# Mutations in a minibinder against a Spirochaetales DUF192 protein

The target is a DUF192 domain-containing protein from Spirochaetales.

Target sequence: MFRKNLKAGEGMLFVFPADQYLSFWMKDTHIPLSIAFLAKDGEILQIDDLKPLSLRTVRSRRSARYALEVLQGSFSDLDVKPGHKIGLPEDFR

Starting minibinder: MEAFFDESAPLRPSVAVRYKDDYITISFEEDEDGTIGFRIEDPDGEVLYENRIRSDPRSRARFEVEIDDFTMSGYVRRHDGFFILVIE

In silico complex, binder last:
């Protein structure tokens, strides 16, 4: 399910060495994005829409292993919600 | 020493990631030939690391940057149209 309907070159996956609380912001980012915070097994813990150029920190409410950024609307277009699982590259499961 | 951002190329999302008590800007740019530009900047916009990697999934741009009194290392690669940044 991971990339089925996403456009090429429109996402970034951050992989951290341990579960931890993650903080992101949109300083210097001019296009609207959404972020999903993922557990080690790929479960979506949280999805947030990110406002372009915002200096407000968006923080994961639970410890997460991954963060996945996509164009805003991508998750809703795929009806992807917290509790669903993302199929990650095998190297990171 | 070649700058790997082409000012005429479509902009890719950049993101500031909170790292300790500072924010680091990490940005990517994909060239028309599939080469990926990768840049890490400190909060003042100073370039701490930059490189270009091929779009080949086996190619990786490894980095090691010192930020104040800690070191961040890892690598960047591409997978199925995504940029994957692995922090080690």
């Amino acid at each position: 399910m991971f990339r089925k309907n996403l456009k090429a070159g429109e996402g970034m996956l951050f992989v951290f060495p341990a579960d931890q609380y993650l903080s992101f912001w949109m300083k210097d980012t001019h296009i609207p994005l959404s972020i999903a915070f993922l557990a080690k097994d790929g479960e979506i813990l949280q999805i947030d829409d990110l406002k372009p150029l915002s200096l407000r920190t968006v923080r994961s409410r639970r410890s997460a292993r991954y963060a996945l950024e996509v164009l805003q609307g991508s998750f809703s277009d795929l009806d992807v919600k917290p509790g669903h699982k993302i199929g990650l590259p095998e190297d990171f499961r | 020493m070649e700058a790997f951002f082409d000012e005429s190329a479509p902009l890719r999302p950049s993101v500031a990631v909170r790292y300790k008590d500072d924010y680091i800007t990490i940005s990517f740019e994909e060239d028309e030939d599939g080469t990926i530009g990768f840049r890490i900047e400190d909060p003042d916009g100073e370039v701490l690391y930059e490189n270009r990697i091929r779009s080949d999934p086996r190619s990786r741009a490894r980095f090691e940057v010192e930020i104040d009194d800690f070191t961040m290392s890892g690598y960047v690669r591409r997978h199925d149209g995504f940029f994957i940044l692995v922090i080690e």

All structures and binding outcomes here are computed, and none has been tested experimentally.

## F82H

Computationally, the binder carrying F82H binds less well than the starting design, which remains the running best. On binder strand 7, F82 lies against target F2, L6, G11, M12, L68 and V70. Histidine keeps only L6 and G11, and the binder shifts. Its smaller, more polar ring probably suits this hydrophobic patch poorly.

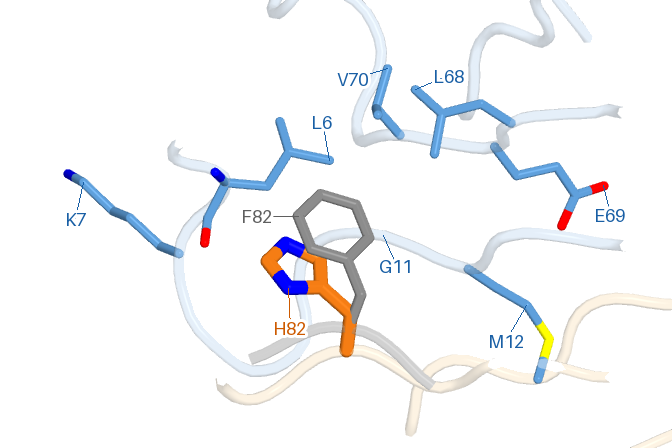
F82H beside target L6, G11, M12, L68 and V70, with the old side chain gray, the new one orange and target residues blue. Here and below, any dashes link polar atoms that lie close in one sampled model; only those that persist from model to model count as bonds in the text.

## F28L

F28L against the running best is a predicted tie and is not kept. Either side chain on binder strand 2 meets target M12, suggesting that this hydrophobic contact needs no aromatic ring.

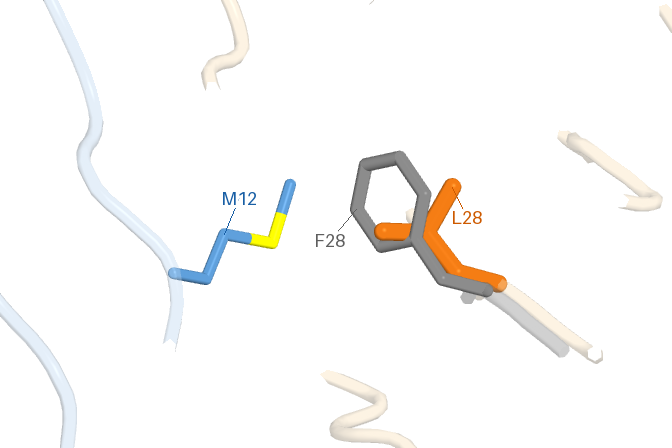
F28L beside target M12.

## R18H

With R18H, predicted affinity matches the running best, which stands. On binder strand 1, R18 rests against target S23 and shares a backbone hydrogen bond with it. Histidine only grazes S23, but the binder moves and its F83 reaches target M12, perhaps compensating.

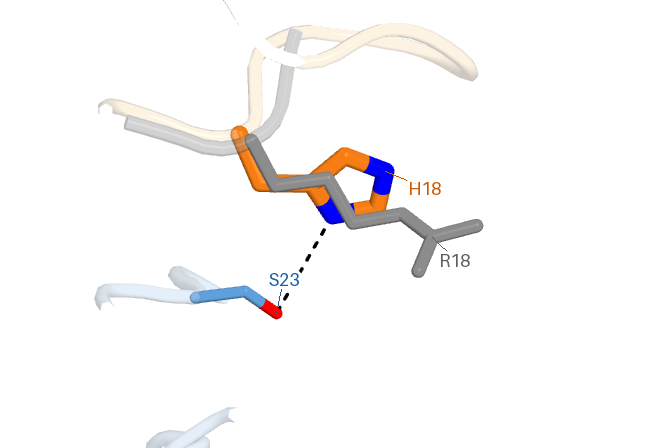
R18H beside target S23.

## F82M

The predicted effect of F82M is neither stronger nor weaker binding, and F82 stays. Methionine retains only target G11 and L68 from the ring's broad patch. Unlike histidine, it is nonpolar and still reaches L68, which may be enough.

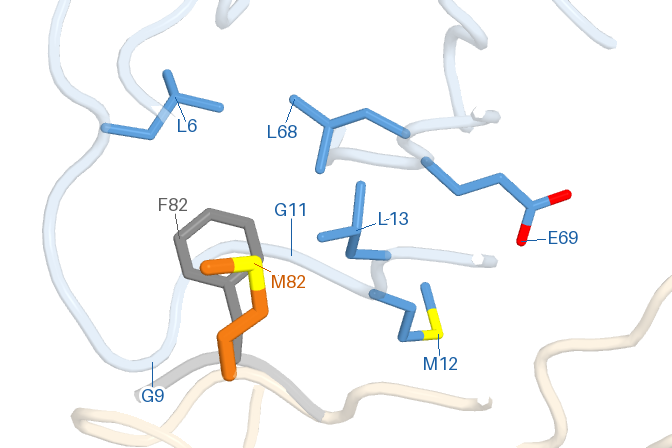
F82M among target L6, G11, M12 and L68.

## F82Y/L85I

Computationally, F82Y/L85I binds comparably to the running best and is set aside. Tyrosine holds target L6, G11 and L68. Farther along strand 7, I85 preserves leucine's backbone hydrogen bonds to target L13 and V15 and its contact with F14, and adds M12. Binder R77 loses target F92. Both replacements keep hydrophobic bulk, which may explain the tie.

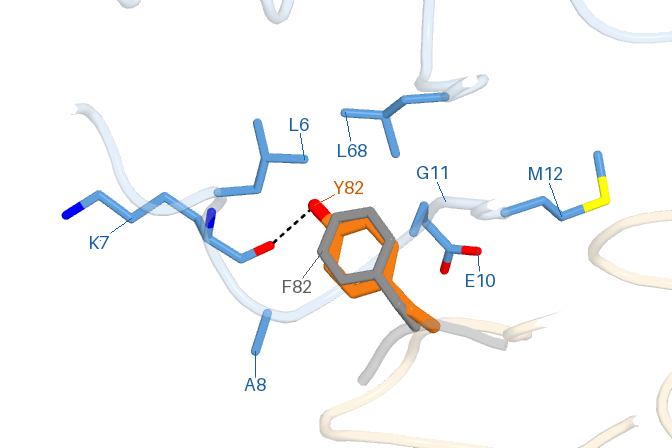
F82Y among target L6, G11, M12 and L68.

## F82R

For F82R, the predicted advantage goes to the running best, which stays. Arginine hydrogen-bonds to the target L6 backbone and touches G11, while binder F83 and L85 gain target M12. Like histidine, it loses target L68, which both tolerated replacements retain. The patch therefore seems to prefer a largely nonpolar side chain.

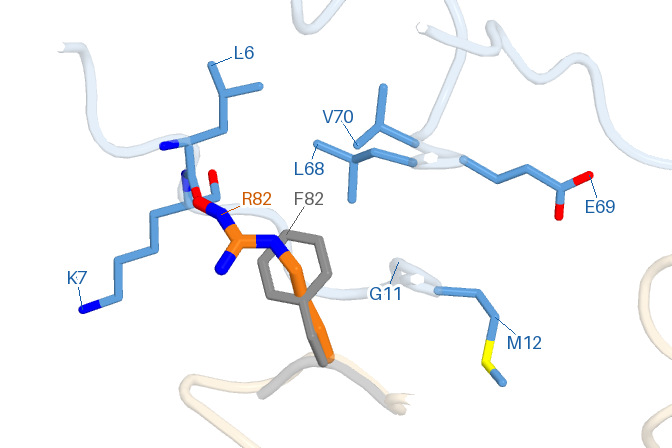
F82R among target L6, G11, M12 and L68.

## L85V/E88Q

With L85V/E88Q, modelled affinity is level with the running best, and neither mutation is kept. Valine preserves the backbone bonds to target L13 and V15 and the contact with F14. In the binder's terminal loop, glutamine only brushes target P17, as glutamate does, so the interface changes little.

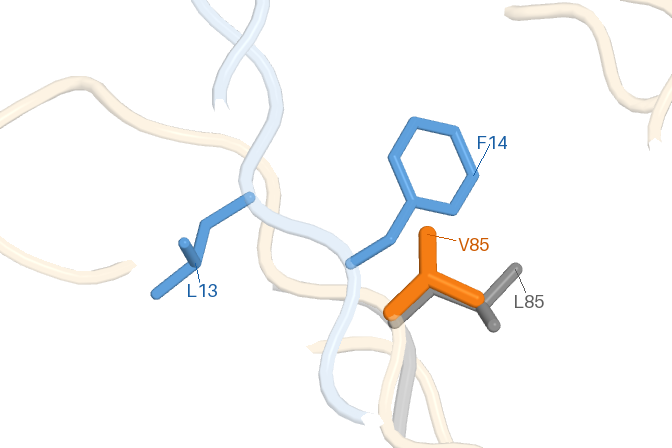
L85V beside target L13 and F14.

## S14V/F83L

S14V/F83L is expected to leave binding strength about the same and is not carried forward. On strand 1, valine gives up serine's hydrogen bonds to target D28 and T29. On strand 7, leucine keeps phenylalanine's backbone bonds to target G11 and L13. The binder shifts and its V17 loses target F14. The contacts do not explain why these losses cost so little.

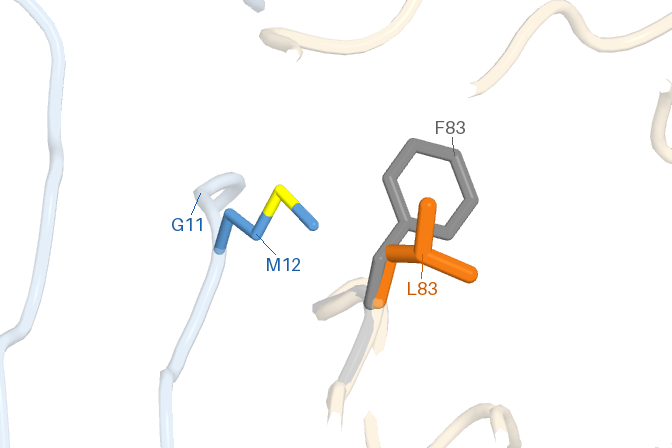
F83L beside target G11 and M12.

## R77Y/L85I

Computationally, R77Y/L85I binds far better than the running best and replaces it. On strand 6, R77 forms a salt bridge with target D91 and touches F92. Tyrosine instead hydrogen-bonds to D91, and binder R60 takes over the salt bridge. I85 keeps leucine's contacts, and binder F83 gains target M12. The earlier tie involving L85I hints that tyrosine matters more, but neither mutation is tested alone.

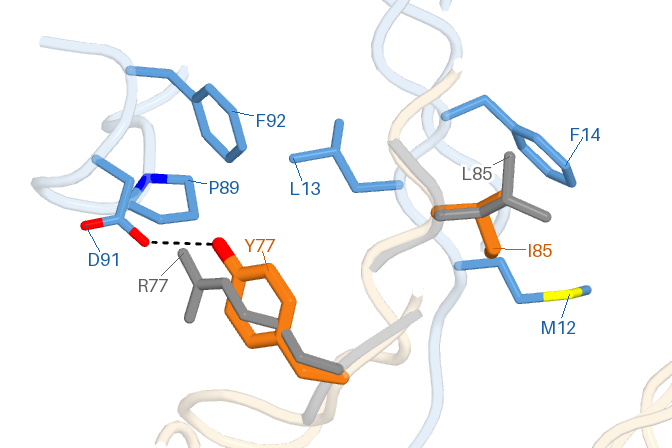
R77Y/L85I with target M12, L13, F14, D91 and F92.

## V86D/E88H

For V86D/E88H, the running best holds a large predicted advantage and is retained. On strand 7, V86 lies against target V15 and F92, whereas aspartate keeps only V15. Histidine remains marginal at target P17. The binder moves, breaking its Y23 hydrogen bond to target T57 and its R60 salt bridge to D91. A charge on this nonpolar surface is a plausible cause, though H88 may contribute.

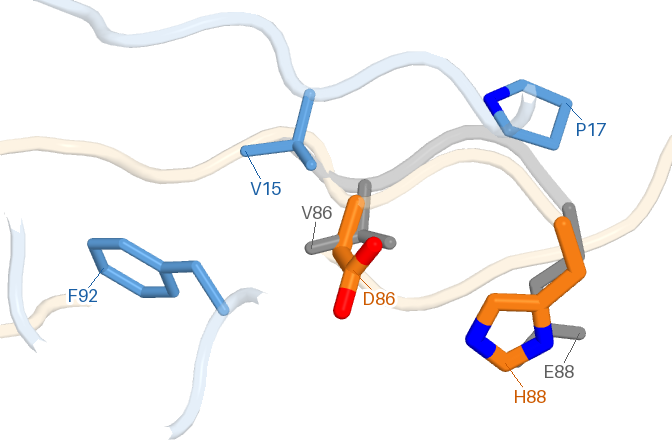
V86D/E88H with target V15, P17 and F92.

## I26V/I84T

With I26V/I84T, predicted affinity falls below the running best, and the pair is dropped. Position 26 on strand 2 only skims target F14 before and after. On strand 7, threonine meets target L13 and F92, as isoleucine does. The contacts offer no explanation, although both side chains shrink and threonine brings a hydroxyl to a hydrophobic site.

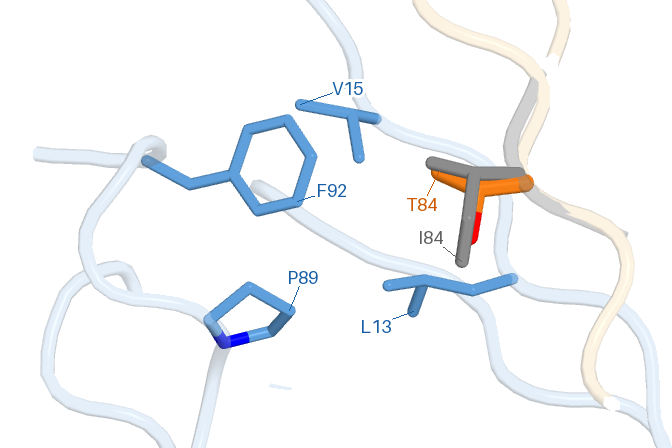
I84T with target L13, V15, P89 and F92.

## A16P

A16P is expected to make binding neither stronger nor weaker, so alanine stays. Proline on strand 1 still touches target W25 but, lacking an amide hydrogen, loses the backbone bond to it. The binder resettles with a new backbone bond from its G81 to target G11, possibly offsetting the loss.

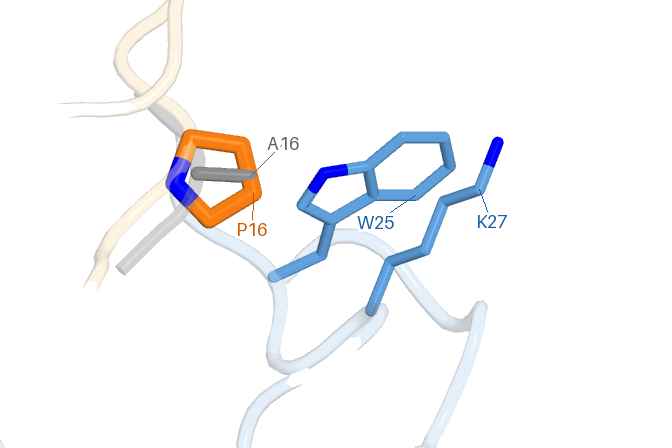
A16P beside target W25 and K27.

## V15Q

Computationally, V15Q binds better than the running best and takes its place. On strand 1, valine contacts target M12, F14, F24 and E69. Glutamine keeps all but M12 and hydrogen-bonds to the W25 backbone. Binder Y23 gains target F24, while the R60 salt bridge and the F83 contact with target M12 disappear. The longer, neutral side chain probably helps by reaching a polar partner while preserving most of the packing.

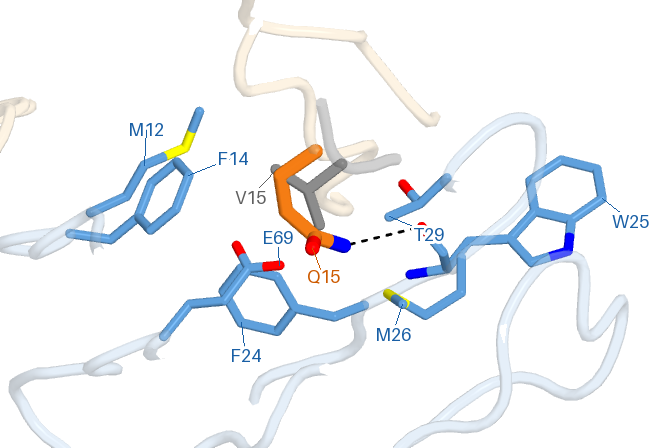
V15Q among target M12, F14, F24, W25 and E69.

## Y23P

Y23P against the running best gives a predicted advantage to the running best, so tyrosine remains. Its ring on strand 2 covers target S23, F24 and W25, whereas proline scarcely reaches W25. The binder shifts, and its Q15 gains a hydrogen bond to target E69. That apparently cannot offset the lost aromatic surface and proline's likely disruption of the strand.

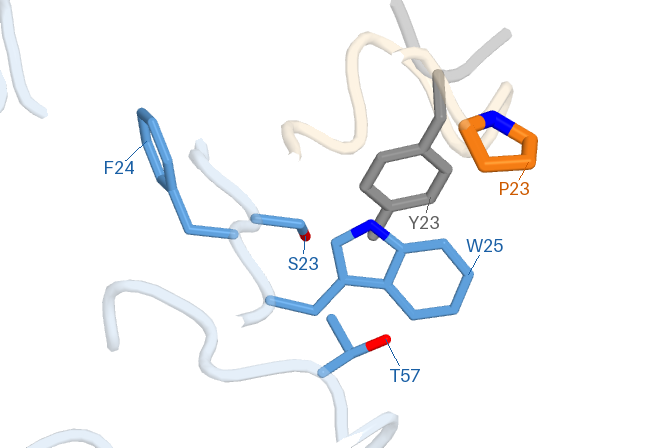
Y23P with target S23, F24, W25 and T57.

## V17S/I87L

With V17S/I87L, modelled affinity decreases, and the running best stands. On strand 1, V17 meets target F14, F16 and F24, while serine finds no lasting partner. On strand 7, leucine keeps the backbone bond to target V15 and the F16 contact but loses P17. As the binder moves, its S14 loses target T29 and its Q15 loses F14 and F24. Thinner coverage of the aromatic cluster may be responsible, though neither mutation is isolated.

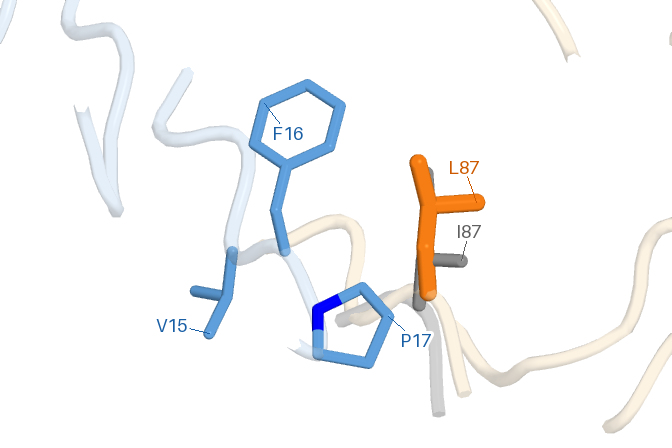
I87L beside target V15, F16 and P17.

## I26T/V86I

The predicted effect of I26T/V86I is much weaker binding, and the pair is discarded. Threonine remains at the fringe of target F14, and isoleucine keeps valine's contacts with V15 and F92. Yet the binder shifts: its F83 gains target M12, its Q15 loses the bond to W25, and its Y23 leaves F24 and W25. Polarity at 26 or extra bulk at 86 could disturb the fit.

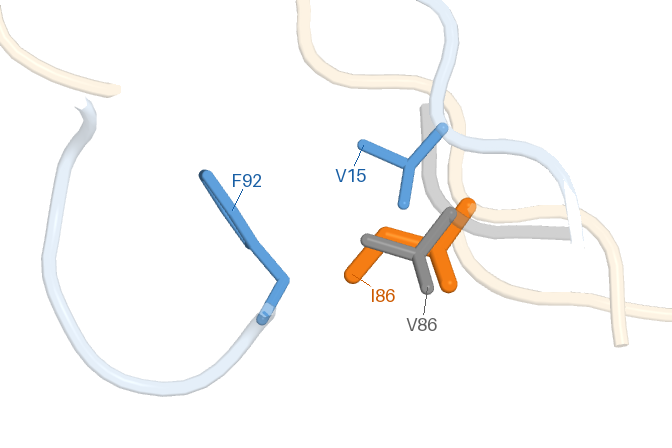
V86I beside target V15 and F92.

## P13L/E88R

Computationally, P13L/E88R binds better than the running best and succeeds it. On strand 1, leucine turns proline's glancing contact with target M12 into hydrophobic packing. Arginine hydrogen-bonds to the target F92 backbone, where glutamate merely brushes P17. Binder S14, Q15 and Y23 also gain contacts with the target's D28, M12 and S23, respectively. Either mutation, or both, may account for the improvement.

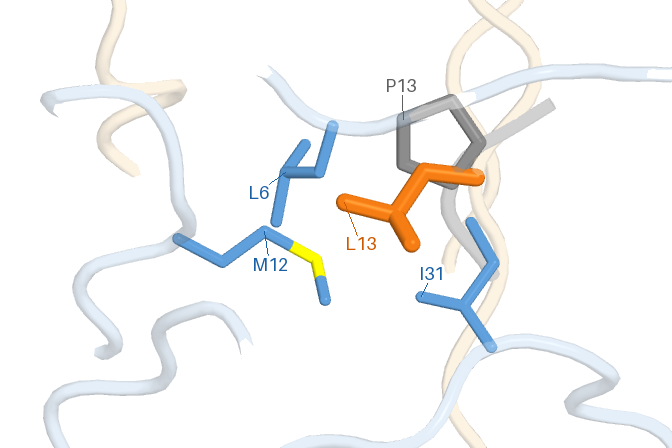
P13L with target L6, M12 and I31.

## Q15R/I85L

For Q15R/I85L, the predicted advantage lies heavily with the running best, which is kept. Arginine gains a salt bridge to target E69, a hydrogen bond to T29 and contact with L33, but loses F24 and the W25 backbone bond. Leucine keeps its backbone bonds but loses target F14. The binder moves, its S14 losing target D28 and its Y23 losing F24 and the S23 hydrogen bond. Arginine may be too long here, though the reversal at 85 could share responsibility.

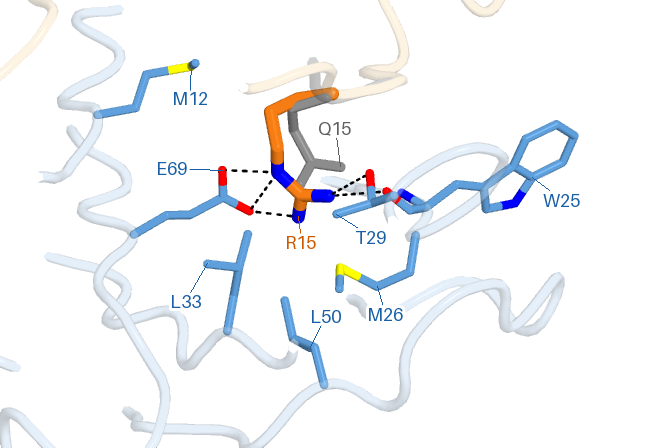
Q15R among target M12, W25, T29, L33 and E69.

## What the target wants from a binder

The best design carries P13L/V15Q/R77Y/L85I/E88R and is predicted to bind far better than the start.

Final minibinder: MEAFFDESAPLRLSQAVRYKDDYITISFEEDEDGTIGFRIEDPDGEVLYENRIRSDPRSRARFEVEIDDFTMSGYVYRHDGFFIIVIR

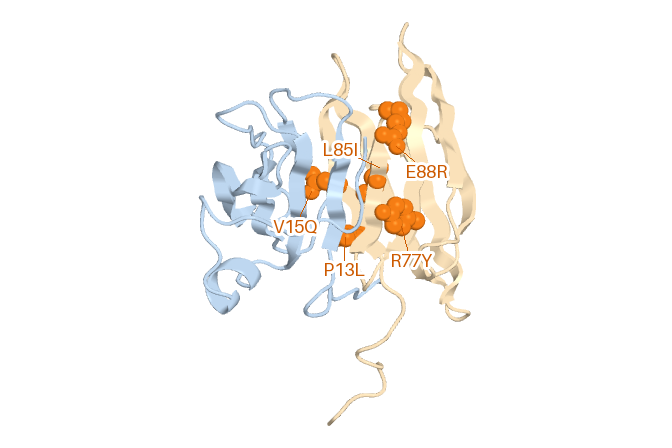
The final complex, with the target pale blue, the binder pale orange and side chains that differ from the start as orange spheres.

The predictions favor two binder strands paired with the target backbone: positions 83, 85 and 87 along target G11 to V15, and positions 16 and 18 along W25 and S23. The first pairing seems especially important, since it persists throughout.

Nonpolar side chains appear to suit most of the surrounding surface. Binder position 82 wants phenylalanine, methionine or tyrosine reaching target L68. Binder I84 and V86 cover target L13, V15 and F92; binder V17, I85 and I87 cover the F14, F16 and F24 cluster; and binder Y23 lies over F24 and W25.

Among polar contacts, binder Q15 reaching the target W25 backbone is the only improvement isolated. The predictions also favor Y77 with I85, and L13 with R88. In the final model, binder R60, Y75 and Y77 converge on target E90.

The models argue against histidine or arginine at binder position 82 and proline at 23. On the less certain evidence of paired mutations, they also disfavor polar replacements at 17, 26, 84 and 86, extra bulk at 86, and arginine at 15, even though it forms a salt bridge.